# A minibinder at the strand and helix surface of a RidA protein

A phenylalanine stood on a strand of the target, a RidA family protein from Acetobacteraceae, offering a partner both an aromatic ring and a stretch of backbone. Beside the strand lay a largely nonpolar helical surface.

Target sequence: MISGTFAPAAIEHRAPLNRPREVRVRRVTGFDRSRNGFSRRLSDQCRQALRNGADSLATAGLSMQDVVRVVYLVRDADAFPACFPFLRDAFGEARPAATLRFVDGFDVDGMQIELELFARAGVSEPDRGTRLRDD

Starting minibinder, 72 residues: PSDRNDRYVTITFHQEGGKARIRMTVVGDEAEESEEERRRRREEARSLLKLAIEFAAFFLGEDEEERRRRRR

Predicted structure:
């Protein structure tokens, strides 16, 4: 049984036997259940979003090191560099592809950052001729 | 949908053949504007590009302090 903390967790796509599972976690925000809302600072929201994303991936047996691409939607470009240490810590040795979009705002008051994570499972399984197609 | 102030930078980083590759696209709306407004938009575009470069450098394994130390 899988349950998400807020938005629905990643939806498992059709996965052919000889192809790695693709997991997409959408609408990852910095919502903090302990405060029932969003931190005032972008960097605190980013840190919470990374934790929330990691929790969602964990329900699928994955970690942030399995992430191959991230889309960052950020409202305040000037504040975004304060997030860099948290991003580095969260992804560790991973070097996911990144798409940065600086937007004017979000539909939710106080929200300053949103992530979408793309992860691939199955790379740690014994090699069965898996060919990772980059598309 | 979005207003005239919609600006964005699209930067894609990925690994190919053991190298990090970076693709950057900077998009901004330019309407009729005065010389002062044009100067302001150029400064904003430079700031976004600088941020994109800093982000890319951070994910290529070099942080800002290490880079600064190496140059000084």
């Amino acid at each position: 049984m899988i349950s998400g903390t807020f938005a629905p967790a990643a939806i498992e796509h059709r996965a052919p036997l000889n192809r790695p599972r693709e997991v997409r976690v959408r609408r990852v925000t910095g919502f903090d259940r302990s405060r029932n809302g969003f931190s005032r600072r972008l960097s605190d929201q980013c840190r919470q979003a990374l934790r929330n994303g990691a929790d969602s991936l964990a329900t699928a047996g994955l970690s942030m090191q399995d992430v191959v691409r991230v889309v960052y939607l950020v409202r305040d470009a000037d504040a975004f560099p304060a997030c860099f240490p948290f991003l580095r810590d969260a992804f560790g040795e991973a070097r996911p592809a990144a798409t940065l979009r600086f937007v004017d705002g979000f539909d939710v008051d106080g929200m300053q950052i949103e992530l979408e994570l793309f992860a691939r499972a199955g790379v740690s399984e014994p090699d069965r001729g898996t060919r990772l197609r980059d598309d | 949908p979005s207003d005239r102030n919609d600006r964005y930078v699209t930067i894609t980083f990925h690994q190919e053949g053991g190298k990090a590759r970076i693709r950057m696209t900077v998009v901004g709306d330019e309407a009729e504007e005065s010389e002062e407004e044009r100067r302001r938009r150029r400064e904003e575009a430079r700031s976004l590009l600088k941020l994109a470069i800093e982000f890319a450098a951070f994910f290529l394994g070099e942080d800002e302090e290490e880079r600064r130390r190496r140059r000084r």

All structures and effects on binding described here came from computational prediction, and none from laboratory measurement.

That phenylalanine was target Phe102. In the starting model, Leu48 and Leu51 of the binder's helix rested against it, while binder Phe55, Phe58 and Phe59 covered the adjoining surface. Ile11 and Phe13 of the binder's first strand met target Leu100 and Ala98. Each mutant of the binder was compared with its parent, the best design up to that point.

## 1. Binder Asn5 and Asp6

For Asn5 to Val with Asp6 to Tyr, the predicted verdict on binding was neutral, and the parent was kept. In this loop, Asn5 had only grazed target Asp104, and Asp6 had no steady partner. The mutant could not be placed reliably on the target, so its contacts remained unknown.

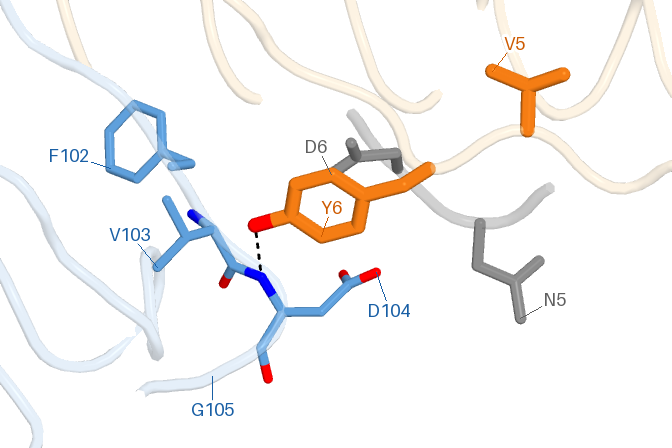
Asn5 to Val and Asp6 to Tyr near target Phe102, Val103 and Asp104, with old side chains gray, new ones orange and target residues blue. Only one of the repeated predictions is pictured each time, with dashes for its possible hydrogen bonds; the discussion ignores those that don't recur across predictions.

## 2. Binder Ile11 and Leu48

With Ile11 to Val and Leu48 to Tyr, binding was expected to be comparable, and neither replacement was retained. Val11 made a backbone hydrogen bond with target Leu100, where Ile11 had packed, and neighboring strand residues bonded to target Thr99 and Phe102. Tyr48 reached target Ala77 as well as Phe102. Binder Phe55, however, lost target Phe80 and Ala98, which may have offset these gains.

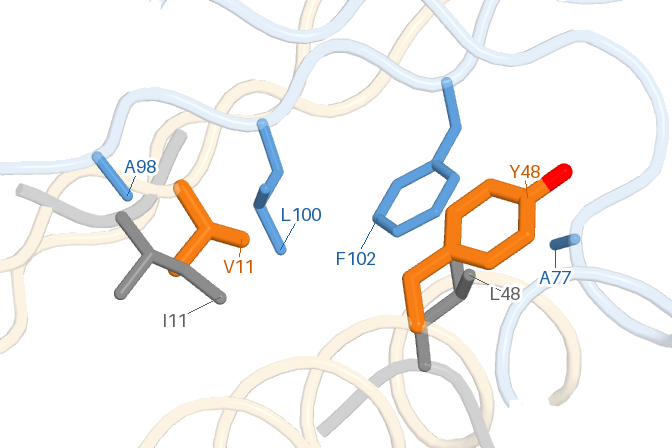
Ile11 to Val and Leu48 to Tyr, with target Ala77, Ala98, Leu100 and Phe102.

## 3. Binder Phe13 and Leu60

When Phe13 to Trp and Leu60 to Arg were made, predicted binding stayed put, and so did the parent. Phe13 had lain against target Ala98, and Leu60, at the helix end, had brushed target Arg95. The mutant's modelled position was too uncertain to show what either new side chain did.

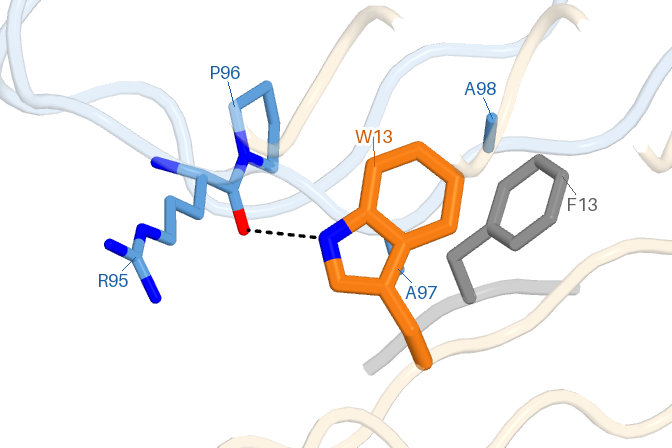
Phe13 to Trp beside target Arg95, Pro96, Ala97 and Ala98.

## 4. Binder Phe13 and Glu44

The binder with Phe13 to Val and Glu44 to Arg was a stronger predicted hit and became the parent. Packing against target Ala98 gave way to a backbone hydrogen bond from Val13, and binder Ile11 bonded likewise to target Leu100, although binder Phe55 lost target Leu87. In the helix, Arg44 just reached target Phe102, where Glu44 had made no lasting contact. Valine suits strands, and its smaller size may have let the backbones pair, but neither replacement was tested alone.

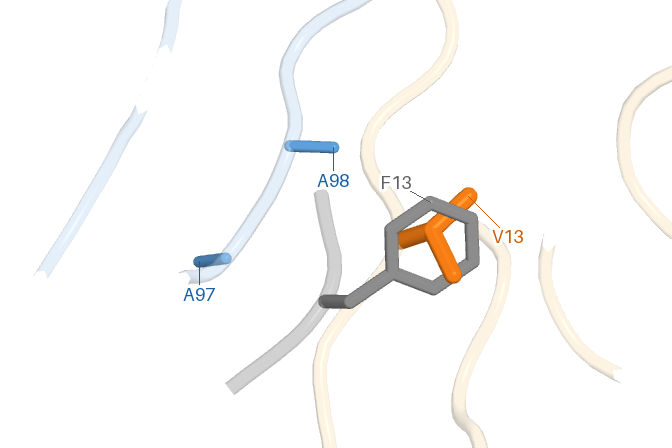
Phe13 to Val beside target Ala97 and Ala98.

## 5. Binder Phe58

Applied to the parent, Phe58 to Val was binding-neutral in the model and was not kept. The ring had covered target Phe84, Pro85 and Arg88, and the residue had made a backbone hydrogen bond to Arg88. Valine retained only Phe84, and binder Leu51 lost target Ala77. The broad aromatic contact at this helix position thus appeared dispensable.

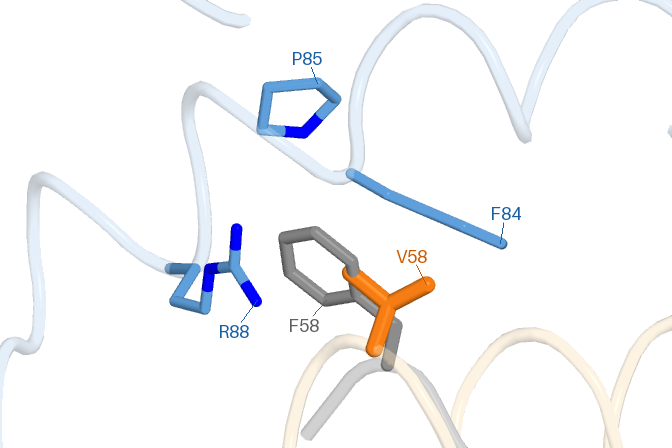
Phe58 to Val against target Phe84, Pro85 and Arg88.

## 6. Binder Thr12 and Phe58

Thr12 to Asp and Phe58 to Ala, placed in the parent, seemed favorable to predicted binding, and both were carried forward. Thr12 had skimmed target Ala98 and Thr99, whereas Asp12, a good acceptor, hydrogen-bonded to Thr99. Ala58 preserved the packing on target Phe84 and the backbone bond to target Arg88 that valine had lost. The gain could have come from the new polar contact, the reduced bulk or both.

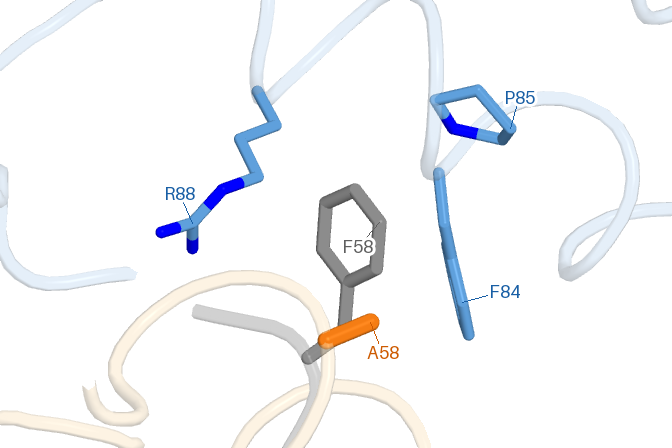
Phe58 to Ala against target Phe84, Pro85 and Arg88.

## 7. Binder Glu54 and Phe55

For Glu54 to Val with Phe55 to Asn, the computed verdict was strongly unfavorable, and the pair was dropped. Glu54 had lightly touched target Pro81 and Phe84, but Phe55 had sat among target Tyr72, Phe80, Phe84, Ala98 and Leu100. A small polar amide would fill that hydrophobic pocket poorly. This made Asn55 the likelier cause, although it was not isolated and the mutant yielded no dependable complex.

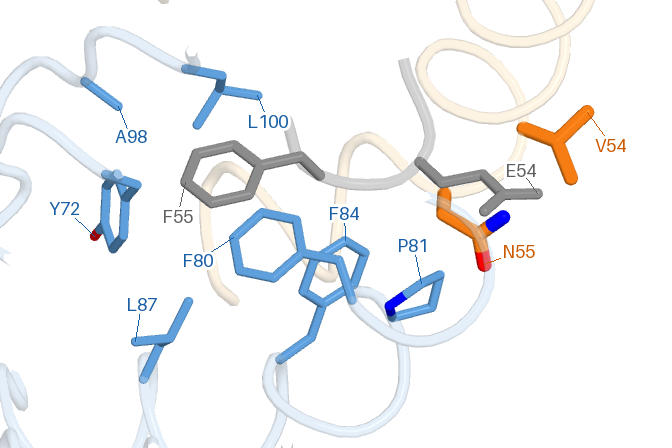
Glu54 to Val and Phe55 to Asn, laid onto the earlier design's pose, with target Tyr72, Phe80, Phe84 and Leu100.

## 8. Binder Leu48 and Glu62

With Leu48 to Lys and Glu62 to Gln, binding was expected to be poorer, so the parent stood. Lys48 still lay on target Phe102, and binder Tyr8 gained target Arg101, but loop residue 62 lost its faint contact with target Arg88. Both replacements made the binder more positive, possibly a drawback at a site bearing several arginines.

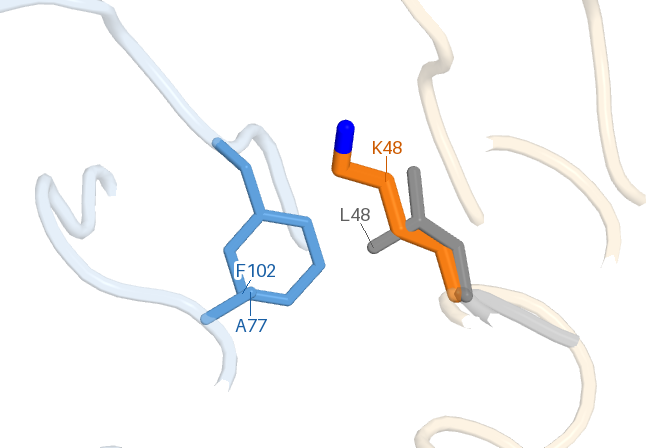
Leu48 to Lys near target Ala77 and Phe102.

## 9. Binder Arg44

When Arg44 to Lys was made, modelled binding held level, and arginine was retained. Lysine preserved the charge but gave up a glancing contact with target Phe102, which apparently mattered little in this parent.

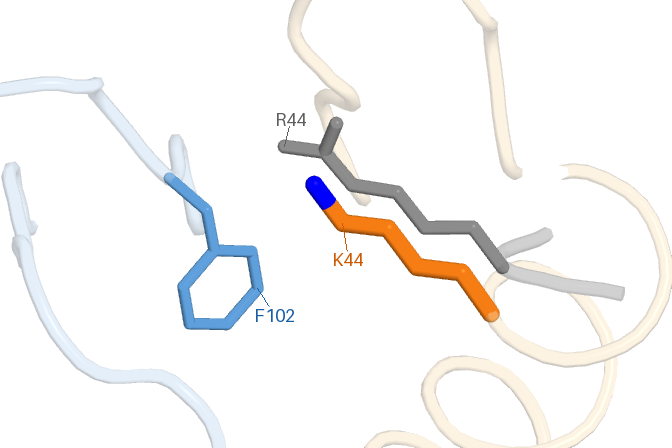
Arg44 to Lys near target Phe102.

## 10. Binder Ile11 and Glu62

The binder with Ile11 to Val and Glu62 to Tyr was a weaker predicted hit and was set aside. Val11 kept the backbone bond to target Leu100 and added packing there, while binder Tyr8 met target Val103. Residue 62 traded a marginal contact with target Arg88 for one with Arg95. These contacts did not explain the decline, though removal of Glu62 was a feature shared with mutant 8.

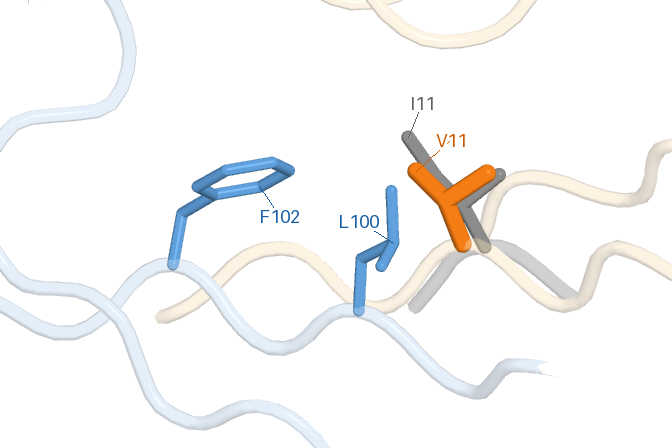
Ile11 to Val beside target Leu100 and Phe102.

## 11. Binder Leu51

Applied to the parent, Leu51 to Phe strongly disfavored predicted binding and was rejected. Leucine had fitted among target Ala77, Pro81, Phe84 and Phe102. The ring instead met Ala77, Asp78 and Pro81, leaving both target phenylalanines. Binder Phe55 also lost target Phe80, though binder Tyr8 gained target Arg101. The space seemed to suit a branched aliphatic side chain better than a larger, rigid ring.

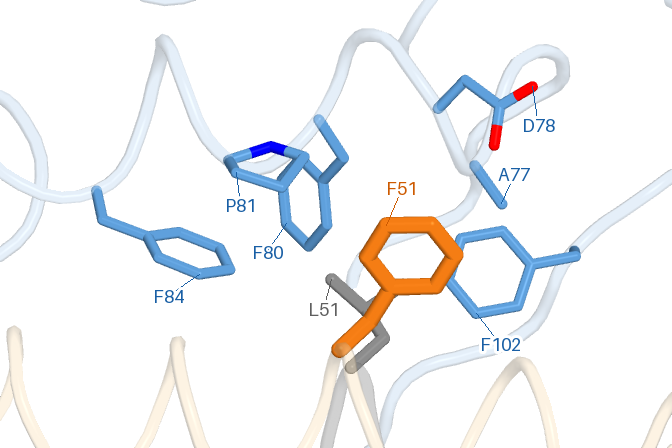
Leu51 to Phe among target Ala77, Asp78, Phe80, Pro81, Phe84 and Phe102.

## 12. Binder Thr10 and Leu60

Thr10 to Val and Leu60 to Phe together appeared favorable to computed binding, and this mutant became the parent. Thr10 had leaned on target Arg101; Val10 only skimmed target Thr99 and Leu100, while binder Tyr8 took up Arg101. Phe60 lay against target Arg95, as leucine had. An aromatic face can pair well with arginine, but the contacts did not reveal which replacement helped.

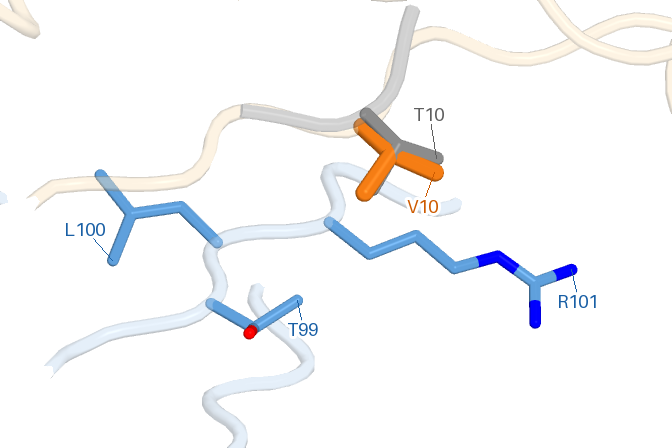
Thr10 to Val beside target Thr99, Leu100 and Arg101.

## 13. Binder Arg4 and Leu48

For Arg4 to Tyr with Leu48 to Asp, the predicted verdict was neutral, and neither was adopted. Loop residue 4 had no stable contact in either form, and Asp48 stayed against target Phe102. Binder Arg44 gained a salt bridge to target Asp104, and binder Phe59 a backbone bond to target Arg88, while binder Ile11 lost its packing on target Leu100. The added polar contacts brought no evident net benefit.

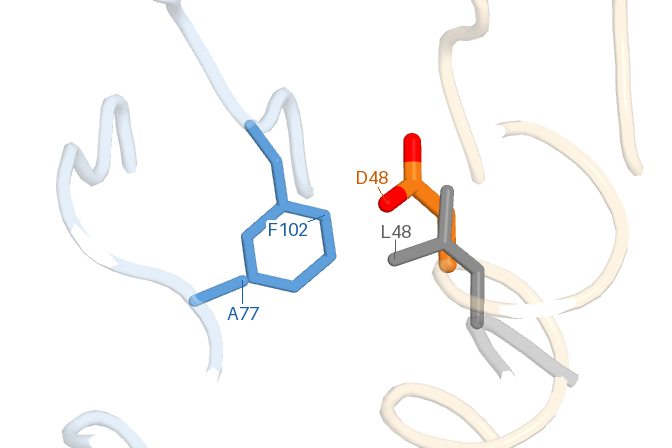
Leu48 to Asp near target Ala77 and Phe102.

## 14. Binder Val13 and Leu51

With Val13 to Ile and Leu51 to Phe, binding was expected to be far poorer, and the parent remained. Ile13 preserved the backbone bond to target Ala98. Phe51 this time left target Ala77 and reached Phe80 and Leu100, while binder Phe59 lost its packing on target Arg95 and Pro96. Given mutant 11, the ring was the probable cause, perhaps by disturbing how the helix sat.

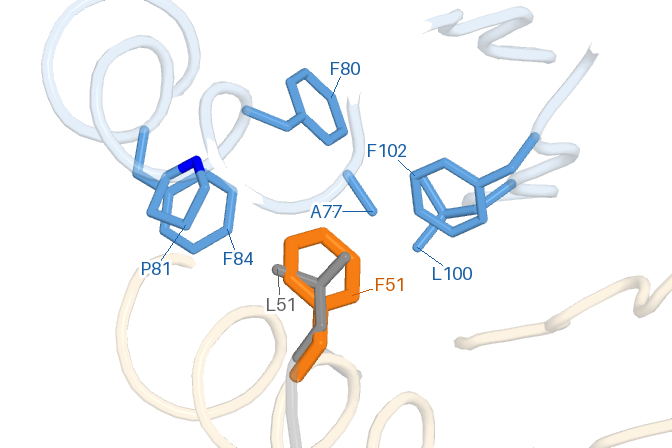
Leu51 to Phe among target Ala77, Phe80, Pro81, Phe84, Leu100 and Phe102.

## 15. Binder Ile11 and Asp12

When Ile11 to Thr and Asp12 to Asn were made, predicted binding went down, and both were discarded. The hydrogen bonds to target Leu100 and Thr99 survived, but the more polar Thr11 no longer packed against Leu100. The binder's helix gained contacts at Ser47 and Leu48, and the bridge from Arg44 to target Asp104, yet lost packing on target Ala77, Arg95 and Pro96. Reduced nonpolar contact or the missing negative charge may have been responsible.

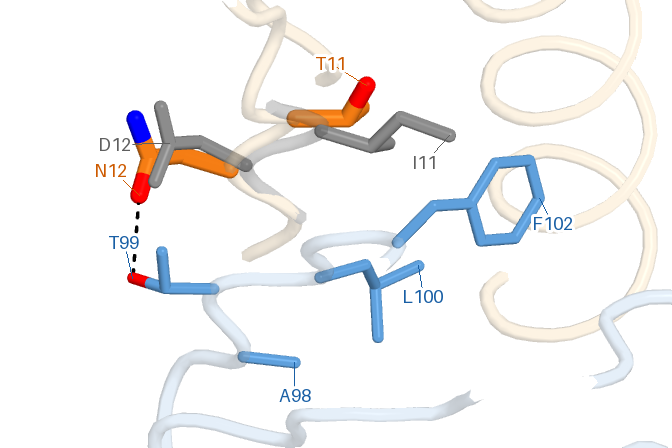
Ile11 to Thr and Asp12 to Asn along target Ala98, Thr99, Leu100 and Phe102.

## 16. Binder Arg44 and Leu48

The binder with Arg44 to Gln and Leu48 to Ala was a much weaker predicted hit and went no further. Residue 44 still grazed target Phe102 and residue 48 still rested on it, so the contacts left the large loss unexplained. Alanine presumably covered less of the ring, and glutamine lacked a charge to attract target Asp104.

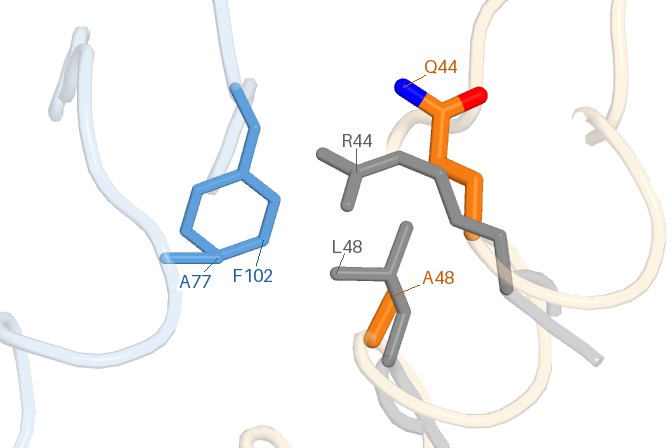
Arg44 to Gln and Leu48 to Ala near target Ala77 and Phe102.

## 17. Binder Leu48

Applied to the parent, Leu48 to Glu favored modelled binding and was carried forward. Glu48 maintained the packing on target Phe102, while binder Arg44 bonded to that residue's backbone and bridged to target Asp104. Binder Phe59 gained a backbone bond to target Arg88, and binder Ile11 lost packing on target Leu100.

Aspartate had produced most of these changes in mutant 13 without benefit, so the salt bridge alone seemed insufficient. The longer glutamate may have covered the ring better while steering Arg44 toward the target backbone.

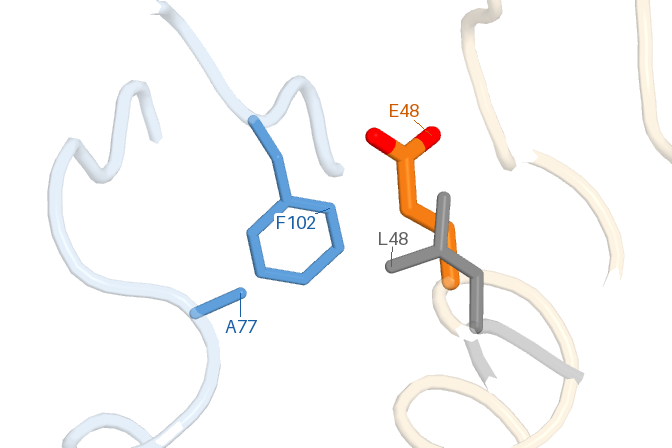
Leu48 to Glu near target Ala77 and Phe102.

## 18. Binder Ser2

Ser2 to Pro, placed in the parent, seemed inconsequential for predicted binding and was not retained. Serine in this terminal loop had no regular partner, and proline merely brushed target Arg101.

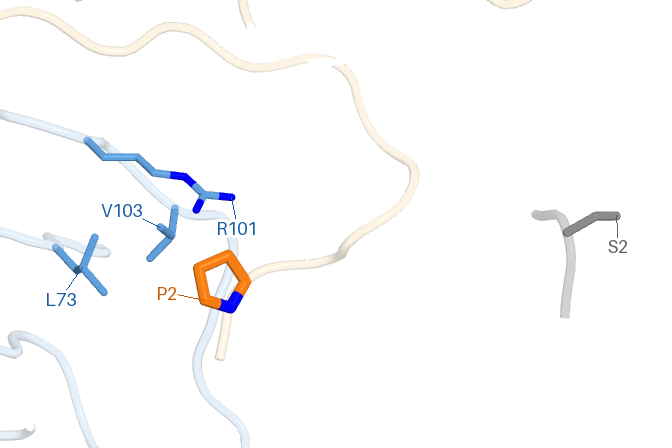
Ser2 to Pro near target Leu73, Arg101 and Val103, with the old binder laid onto the new pose.

## 19. Binder Ser2 and Arg7

For Ser2 to Pro with Arg7 to Asn, the computed verdict was neutral, leaving the parent unchanged. Neither loop position engaged the target steadily before or after, consistent with both lying outside the working interface.

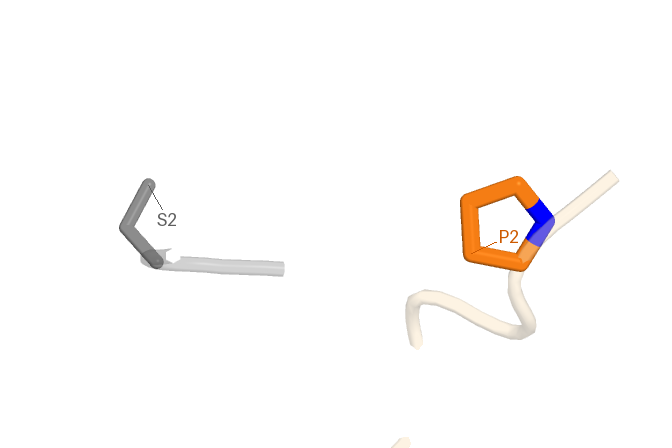
Ser2 to Pro, with the old binder laid onto the new pose and no target residue close enough to draw.

## The resulting design

The best design overall was mutant 17, which was predicted to bind far better than the start and had a confidently modelled interface. It carried Thr10 to Val, Thr12 to Asp, Phe13 to Val, Glu44 to Arg, Leu48 to Glu, Phe58 to Ala and Leu60 to Phe.

Final sequence: PSDRNDRYVVIDVHQEGGKARIRMTVVGDEAEESEEERRRRRERARSELKLAIEFAAAFFGEDEEERRRRRR

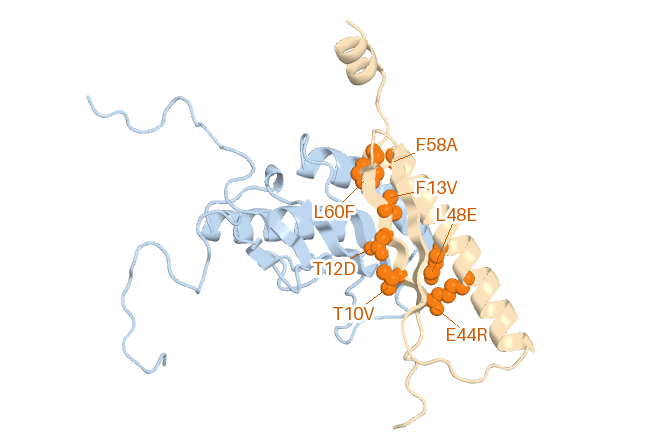
The whole final complex, with the target pale blue, the binder pale orange and side chains that differ from the start as orange spheres.

## What the target wanted

The predictions favored a binder strand paired with the target's strand. Binder Ile11 and Val13, both branched and nonpolar, made backbone bonds to target Leu100 and Ala98, and Asp12 bonded to target Thr99. On either side, binder Tyr8 and His14 rested on target Arg101 and Ala97.

On the helix, they favored a fitted hydrophobic core: leucine at 51, phenylalanine at 55 in the pocket lined by target Tyr72, Phe80 and Phe84, and phenylalanine at 59, never varied, against target Leu87, Phe91 and the following loop. Alanine sufficed at 58, and Phe60 met target Arg95. Around target Phe102 and Asp104, the preferred arrangement was arginine at 44 with glutamate at 48.

The clearest thing to avoid was phenylalanine at binder position 51. Paired replacements also argued, less directly, against a small polar residue at 55, against shortening 44 and 48 together, and against lysine at 48, threonine at 11 with asparagine at 12, or removal of Glu62. Changes in the binder's amino-terminal loop made little predicted difference.